Substitutions in a minibinder against a Streptomyces DUF6221 family protein

Target, a DUF6221 family protein from an unclassified Streptomyces (possibly one domain of it): MDTVMLVEFLRARLDEDEATARAVQDRSAPFDGQWEADSNTALRTANGHVLAHLPDGRPFKPGVLNHLARHDPARALQQTTALRAIANVHGRIGSHDWEDWLNNEPDARKRGCLECGPHAGYNGNPEGWCQTIRLLASVWSGHPDYQQEWAP

Starting binder: SSEEEKKRMLALIAEALEAEVTVDEDGNKVYHIKDDISDERLKEIADKAAKKLGIEKIKYEKVN

The two are predicted to dock like this:
Amino acid sequence: MDTVMLVEFLRARLDEDEATARAVQDRSAPFDGQWEADSNTALRTANGHVLAHLPDGRPFKPGVLNHLARHDPARALQQTTALRAIANVHGRIGSHDWEDWLNNEPDARKRGCLECGPHAGYNGNPEGWCQTIRLLASVWSGHPDYQQEWAP
Amino acid sequence: SSEEEKKRMLALIAEALEAEVTVDEDGNKVYHIKDDISDERLKEIADKAAKKLGIEKIKYEKVN
């Protein structure tokens, strides 16, 4: 029974999100990945290129284009950058040997994220993943590789 | 044996923080931390380690 480390799972999902956002570049014009809704009729780039419309000028259902424009590639890249930084901060587990020594807790045998310390990952989590990184991974709790023991 | 344990624990902490060690002009060790760890957590670790070692402080700087 092979298990995937939580941080490996998380990095893979962030890589997929980054690649998806970057794939929308337009070779013929500068593409900044900023989208706008033109009322309910068209999704456009910030520089005016039409990305999507329905035949015969039919409007999209209310709110659809606003949602798409709000979650554009530029925002996705900013989010991925921030989430990757959080994963880097919380994605390493410290040794219980020196944590016990530092805290005068002999034989406590705790493991935990270097940032949060050994108590953050102890409750029912033998791998030592802190609440912060477990919450982050839960964004993808529906992914087939997600492991239920990671739940916050 | 107590001093040997102190050396071992400090080395493990430095390894976990991915620290590089140099010696300054006065002969003092300086730890250069390459970890993403927060300033607050790093200060906590350094203060506790200094207390365990019986010294006033540990010299360190982040290189991020």

All the structures and binding effects described here are computed, and none has been measured.

1. The first candidate is A16N+I45Y+A49P. Binder Ala16 and Ile45 rest against target Trp98, and binder Ala49 grazes target Leu102. The combination is predicted to weaken binding sharply, leaving no reliable bound structure. Proline may disrupt the binder's second helix, and the other two side chains may crowd the tryptophan, but the effects cannot be separated.

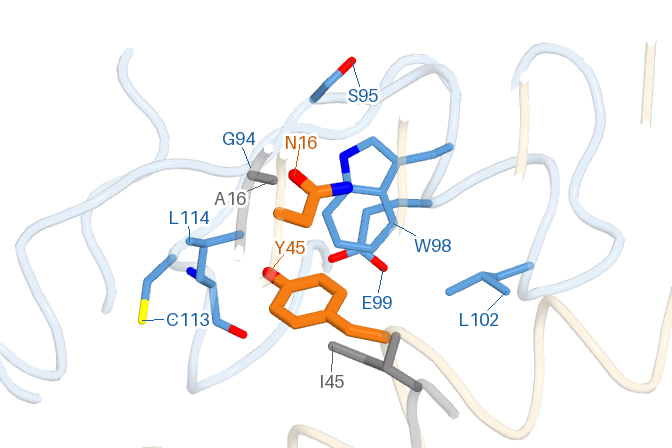
I45Y and A16N overlaid on the parent's pose near target Trp98, Leu102 and Leu114, with old side chains gray, new ones orange and target residues blue. Only one of the repeated predictions is pictured each time, with dashes for its possible hydrogen bonds; the text counts only contacts that most of the models share.

2. Next comes I13L+R41E+E61V. Binder Ile13 contacts target Trp98, Trp101 and Leu102, while binder Glu61 has no steady partner on the target. Binder Arg41 forms a salt bridge with target Glu99, hydrogen bonds to the Leu114 backbone and lies against Glu115. Predicted binding is far weaker, and the binder's placement becomes uncertain. Charge reversal beside two target glutamates is a plausible cause, though it is not tested alone.

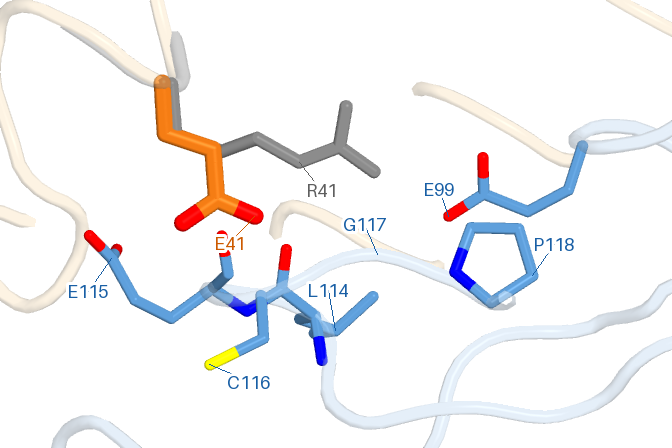
R41E overlaid on the parent's pose, near target Glu99, Leu114 and Glu115.

3. R8Y replaces an arginine in the binder's first helix that makes no lasting target contact. It is predicted to weaken binding greatly, and no dependable complex emerges. The contacts do not explain why.

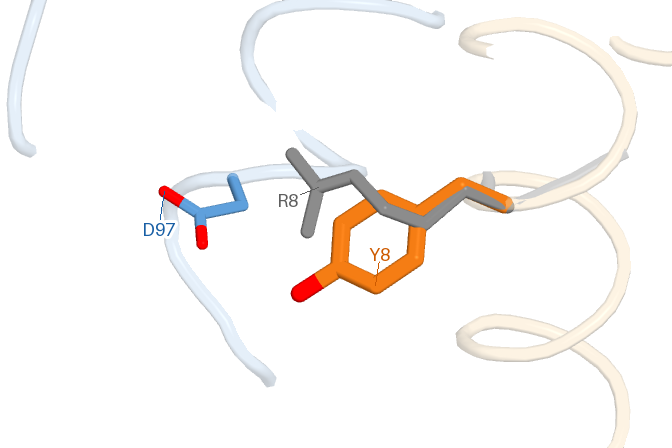
R8Y overlaid on the parent's pose, with target Asp97.

4. K48W changes a second-helix lysine that lies against target Leu102 and hydrogen bonds to Asn103. The prediction is a large loss of binding, with no settled pose. Lysine offers a flexible, greasy stem and a polar tip, a pairing that a rigid indole probably cannot reproduce here.

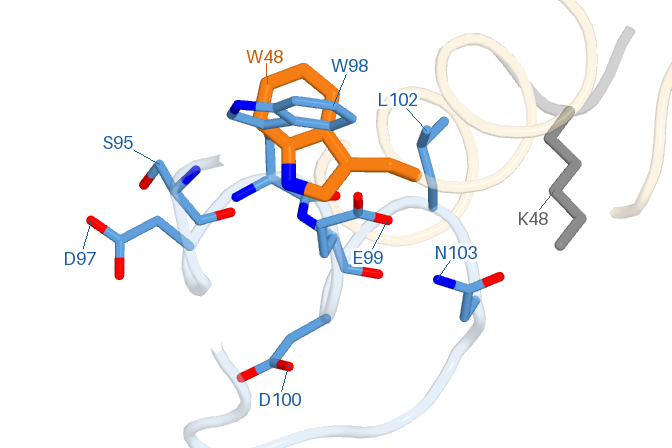
K48W overlaid on the parent's pose, near target Glu99, Leu102 and Asn103.

5. One turn along, the substitution is K52F. Binder Lys52 leans on target Trp101 and Leu102 and hydrogen bonds to the Trp101 backbone and to Asn104. Binding is predicted to weaken severely, and the complex is no longer well defined. Phenylalanine is hydrophobic enough for those neighbors, but its side chain cannot donate hydrogen bonds, which may be the problem.

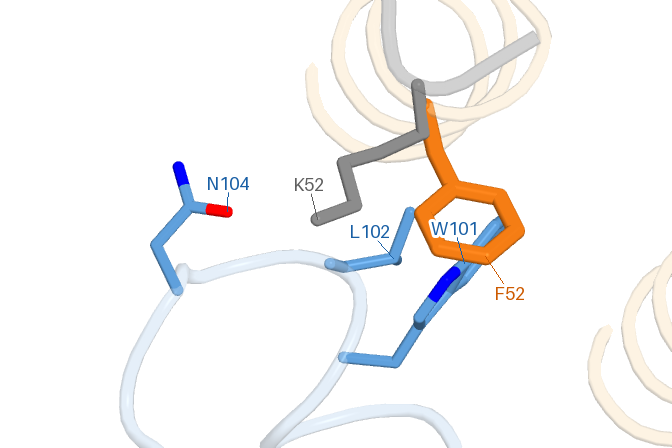
K52F overlaid on the parent's pose, with target Trp101, Leu102 and Asn104.

6. I45Y now appears alone, replacing the binder isoleucine that sits against target Trp98. This candidate is predicted to weaken binding drastically and has no trustworthy pose. The tyrosine is therefore enough by itself to cause a loss like that in candidate 1, perhaps because the space beside Trp98 suits a compact aliphatic group.

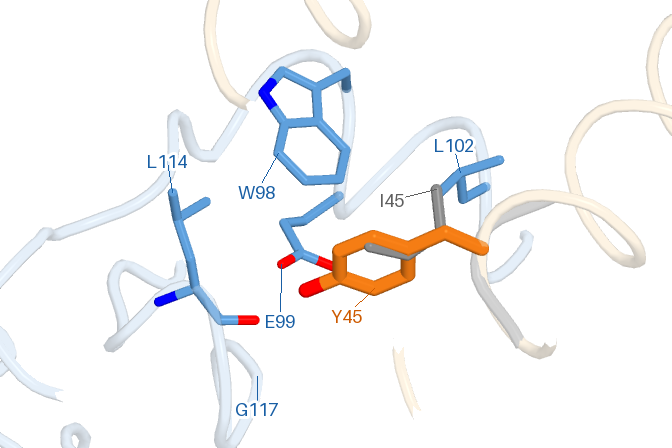
I45Y overlaid on the parent's pose, near target Trp98, Glu99 and Leu102.

7. In A16S+D36M+A49E, the binder's Ala16 starts out against target Trp98, its loop residue Asp36 against Asn88 and Val89, and its Ala49 just within reach of Leu102. Predicted binding falls steeply, and no convincing arrangement remains. Polar groups in place of the alanines may suit their hydrophobic neighbors poorly, although D36M could equally contribute. The starting binder is still the parent sequence.

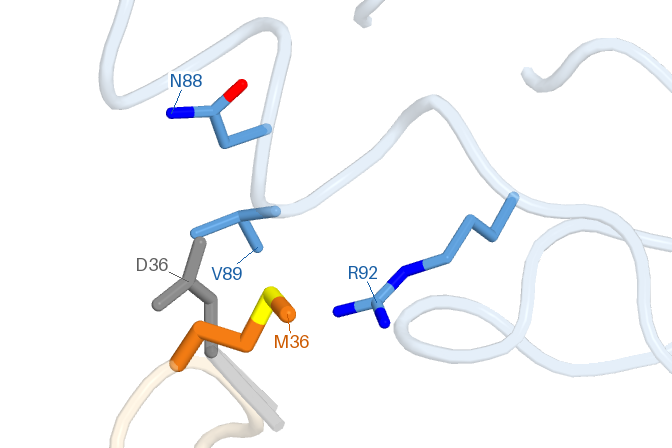
D36M overlaid on the parent's pose, with target Asn88, Val89 and Arg92.

8. D35E lengthens an acidic side chain in the binder loop before the second helix, where the aspartate has no steady target contact. It is predicted to weaken binding, though less drastically than the preceding candidates. The glutamate finds no steady partner either, so the contacts leave the loss unexplained.

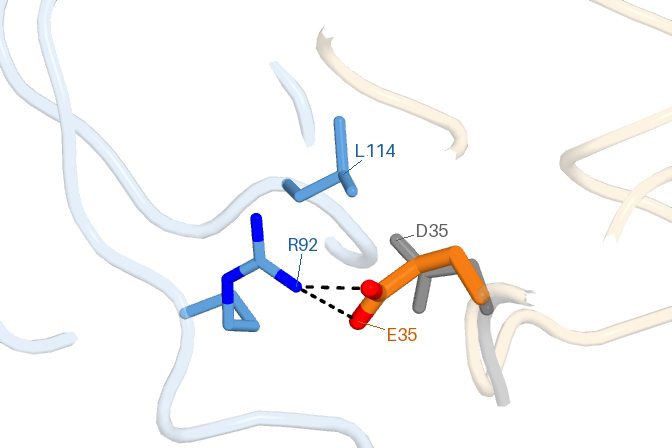
D35E, with target Arg92 and Leu114.

9. L53N changes a leucine in the binder's second helix that only brushes target Trp101. The result is much weaker predicted binding, with the pose in doubt. So light a contact hardly accounts for that. Leucine may help hold the binder's own fold together, and asparagine is both more polar and a poorer helix former.

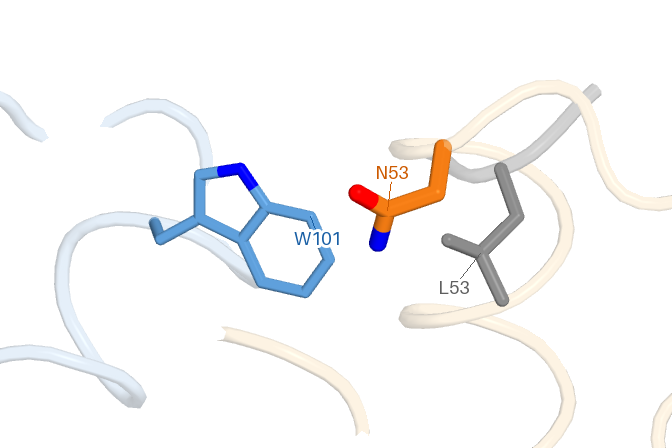
L53N overlaid on the parent's pose, beside target Trp101.

10. A16P alters the first-helix alanine that rests on target Trp98. It is predicted to weaken binding heavily, and the binder cannot be placed reliably. Proline lacks the backbone NH that a helix uses for hydrogen bonding, so it may distort this part of the binding face.

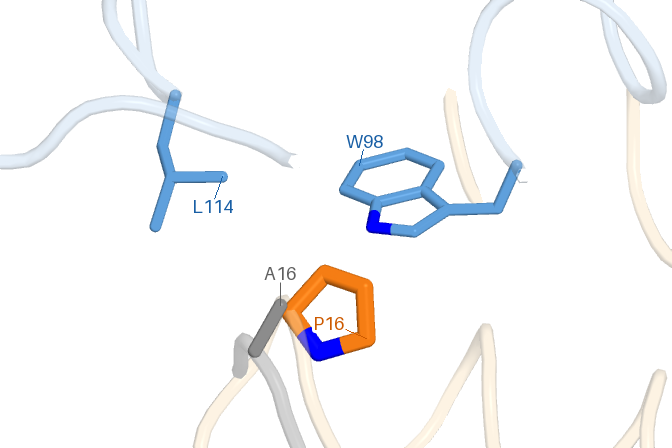
A16P overlaid on the parent's pose, with target Trp98 and Leu114.

11. I37L swaps isomers in the binder loop, where isoleucine makes only glancing contact with target Leu114 and Glu115. This is predicted to strengthen binding. Leu37 settles against both residues, and binder Ala16 gains a backbone hydrogen bond to target Arg92. Moving the branch point outward probably lets the side chain meet the target loop more fully. This candidate becomes the parent sequence.

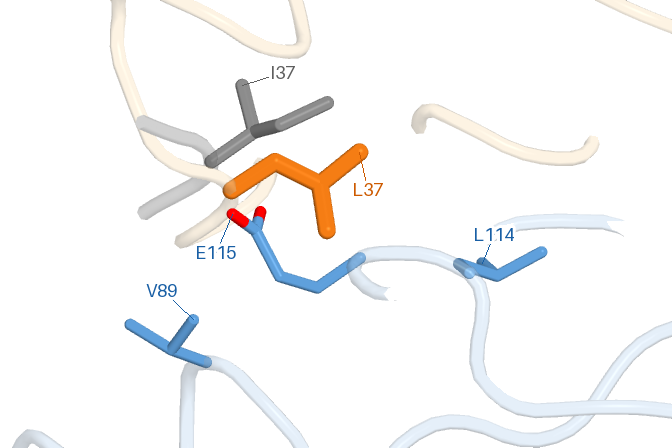
I37L, with target Val89, Leu114 and Glu115.

12. On that parent, M9L replaces a first-helix methionine that contacts target Trp98 and Trp101. Binding is predicted to weaken greatly, and no credible pose is found. Both side chains are hydrophobic, so the branched leucine may simply fit less well among the neighbors it has in this particular sequence.

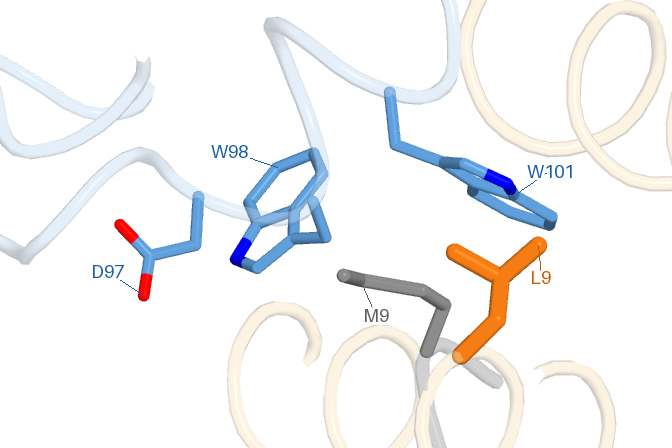
M9L overlaid on the parent's pose, with target Asp97, Trp98 and Trp101.

13. I13E changes a first-helix isoleucine that, in the current parent sequence, touches target Trp98 and Leu102. A large drop in binding is predicted, along with an unresolved pose. The likely reason is the cost of stripping water from a carboxylate to put it on a hydrophobic patch.

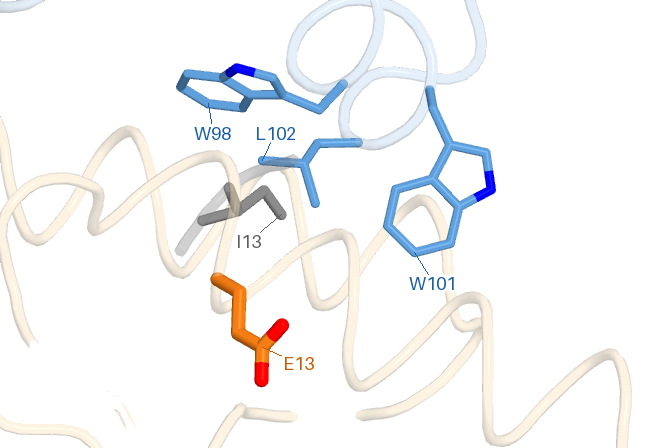
I13E overlaid on the parent's pose, with target Trp98, Trp101 and Leu102.

14. K6R+M9Y+K52N changes three binder residues around target Trp101. Lys6 lies against it, Met9 touches it and Trp98, and Lys52 contacts it and Leu102 while hydrogen bonding to its backbone and to Asn104. Together they are predicted to weaken binding sharply, with no well-supported complex. Asparagine may be too short to keep the lysine's hydrogen bonds, and tyrosine may crowd the tryptophans, but no single substitution can be blamed.

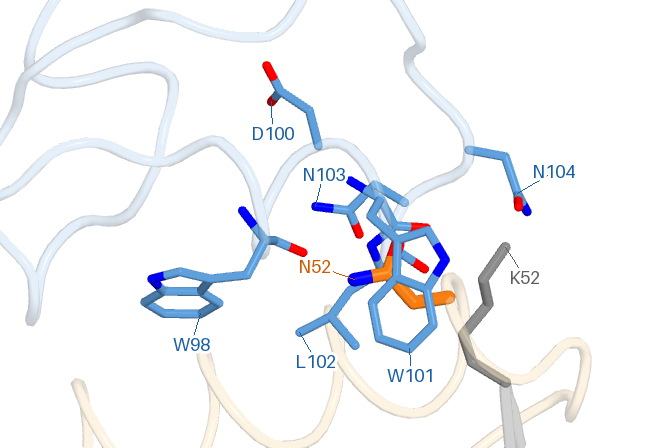
K52N overlaid on the parent's pose, near target Trp101, Leu102 and Asn104.

15. I13M returns to the binder isoleucine that contacts target Trp98 and Leu102. Stronger binding is predicted. Met13 keeps only the Trp98 contact, while binder Glu5 now reaches target Trp101 and binder Ala16 reaches target Leu114. There are apparent costs too: binder Glu44 comes close to the like-charged target Glu99, and binder Asp35 loses a salt bridge it makes with target Arg92 in the I37L parent. A flexible, unbranched side chain may let the helix seat better overall. The parent sequence now carries I13M+I37L.

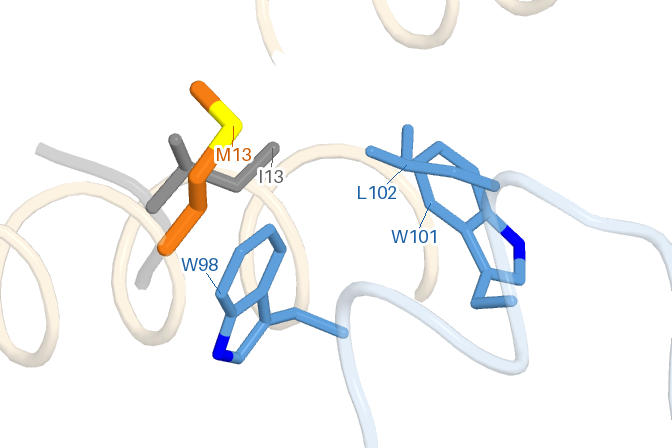
I13M, with target Trp98, Trp101 and Leu102.

16. The candidate is M9L+D35A+L37F. Binder Met9 touches target Trp98 and Trp101, binder Asp35 has no steady partner, and binder Leu37 lies against target Leu114 and Glu115. The trio is predicted to strengthen binding and is kept. Leu9 contacts both tryptophans and also target Asp97, Ala35 rests against Arg92, and Phe37 retains the leucine's partners. Binder Leu10 gains contact with target Trp101 as binder Glu5 loses it. No one substitution can take the credit. M9L alone gives a large predicted loss in candidate 12, so either its companions compensate or it fits differently now that Met13 sits one turn away.

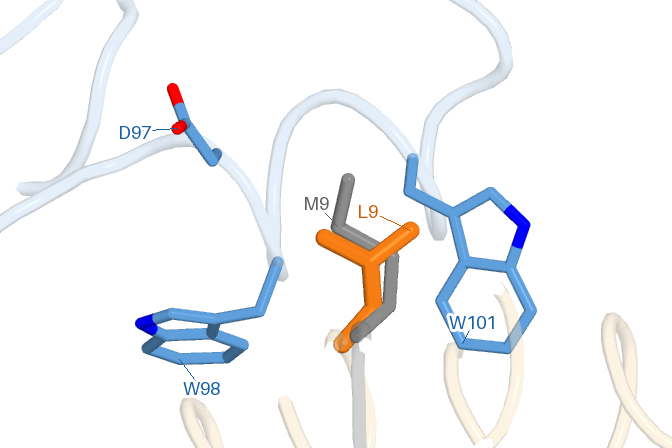
M9L, with target Asp97, Trp98 and Trp101.

The best design overall is candidate 16, which differs from the start by M9L+I13M+D35A+I37F. It is predicted to bind far more strongly than the starting binder, and its modelled interface is confident.

Final binder: SSEEEKKRLLALMAEALEAEVTVDEDGNKVYHIKADFSDERLKEIADKAAKKLGIEKIKYEKVN

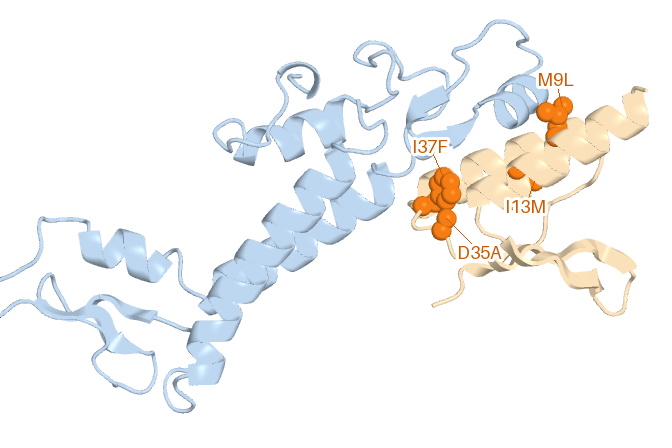
The whole final complex, with the target pale blue, the binder pale orange and the side chains that differ from the start as orange spheres.

The predictions favor a binder that covers target Trp98, Trp101 and Leu102 with mainly aliphatic side chains from two helices. Binder Leu9, Leu12, Met13, Ala16 and Ile45 surround Trp98, Lys6, Leu9 and Leu10 meet Trp101, and Ala49 lies against Leu102. Shape matters within this patch: methionine is preferred to isoleucine at position 13, and leucine at position 9 appears to depend on the surrounding sequence.

In the binder loop, the predictions favor a sizable hydrophobic residue at position 37, leucine or, in the final combination, phenylalanine, against target Leu114 and Glu115. Binder Asp36 meets target Asn88 and Val89, Ser38 hydrogen bonds to Glu115, and Glu18, Ala35 and the Ala16 backbone engage Arg92. Along the second helix, long basic side chains supply the polar links. Binder Arg41 and Lys48 form salt bridges with target Glu99, Lys48 also hydrogen bonds to Asn103, and Lys52 bonds to Asn104 and the Trp101 backbone.

The predictions argue against the aromatics tried at binder positions 45, 48 and 52, tyrosine at 8, glutamate at 13 or 35, proline at 16 and asparagine at 53. Charge reversal at 41 and replacements for Ala49 also look unfavorable, but they are seen only alongside other substitutions.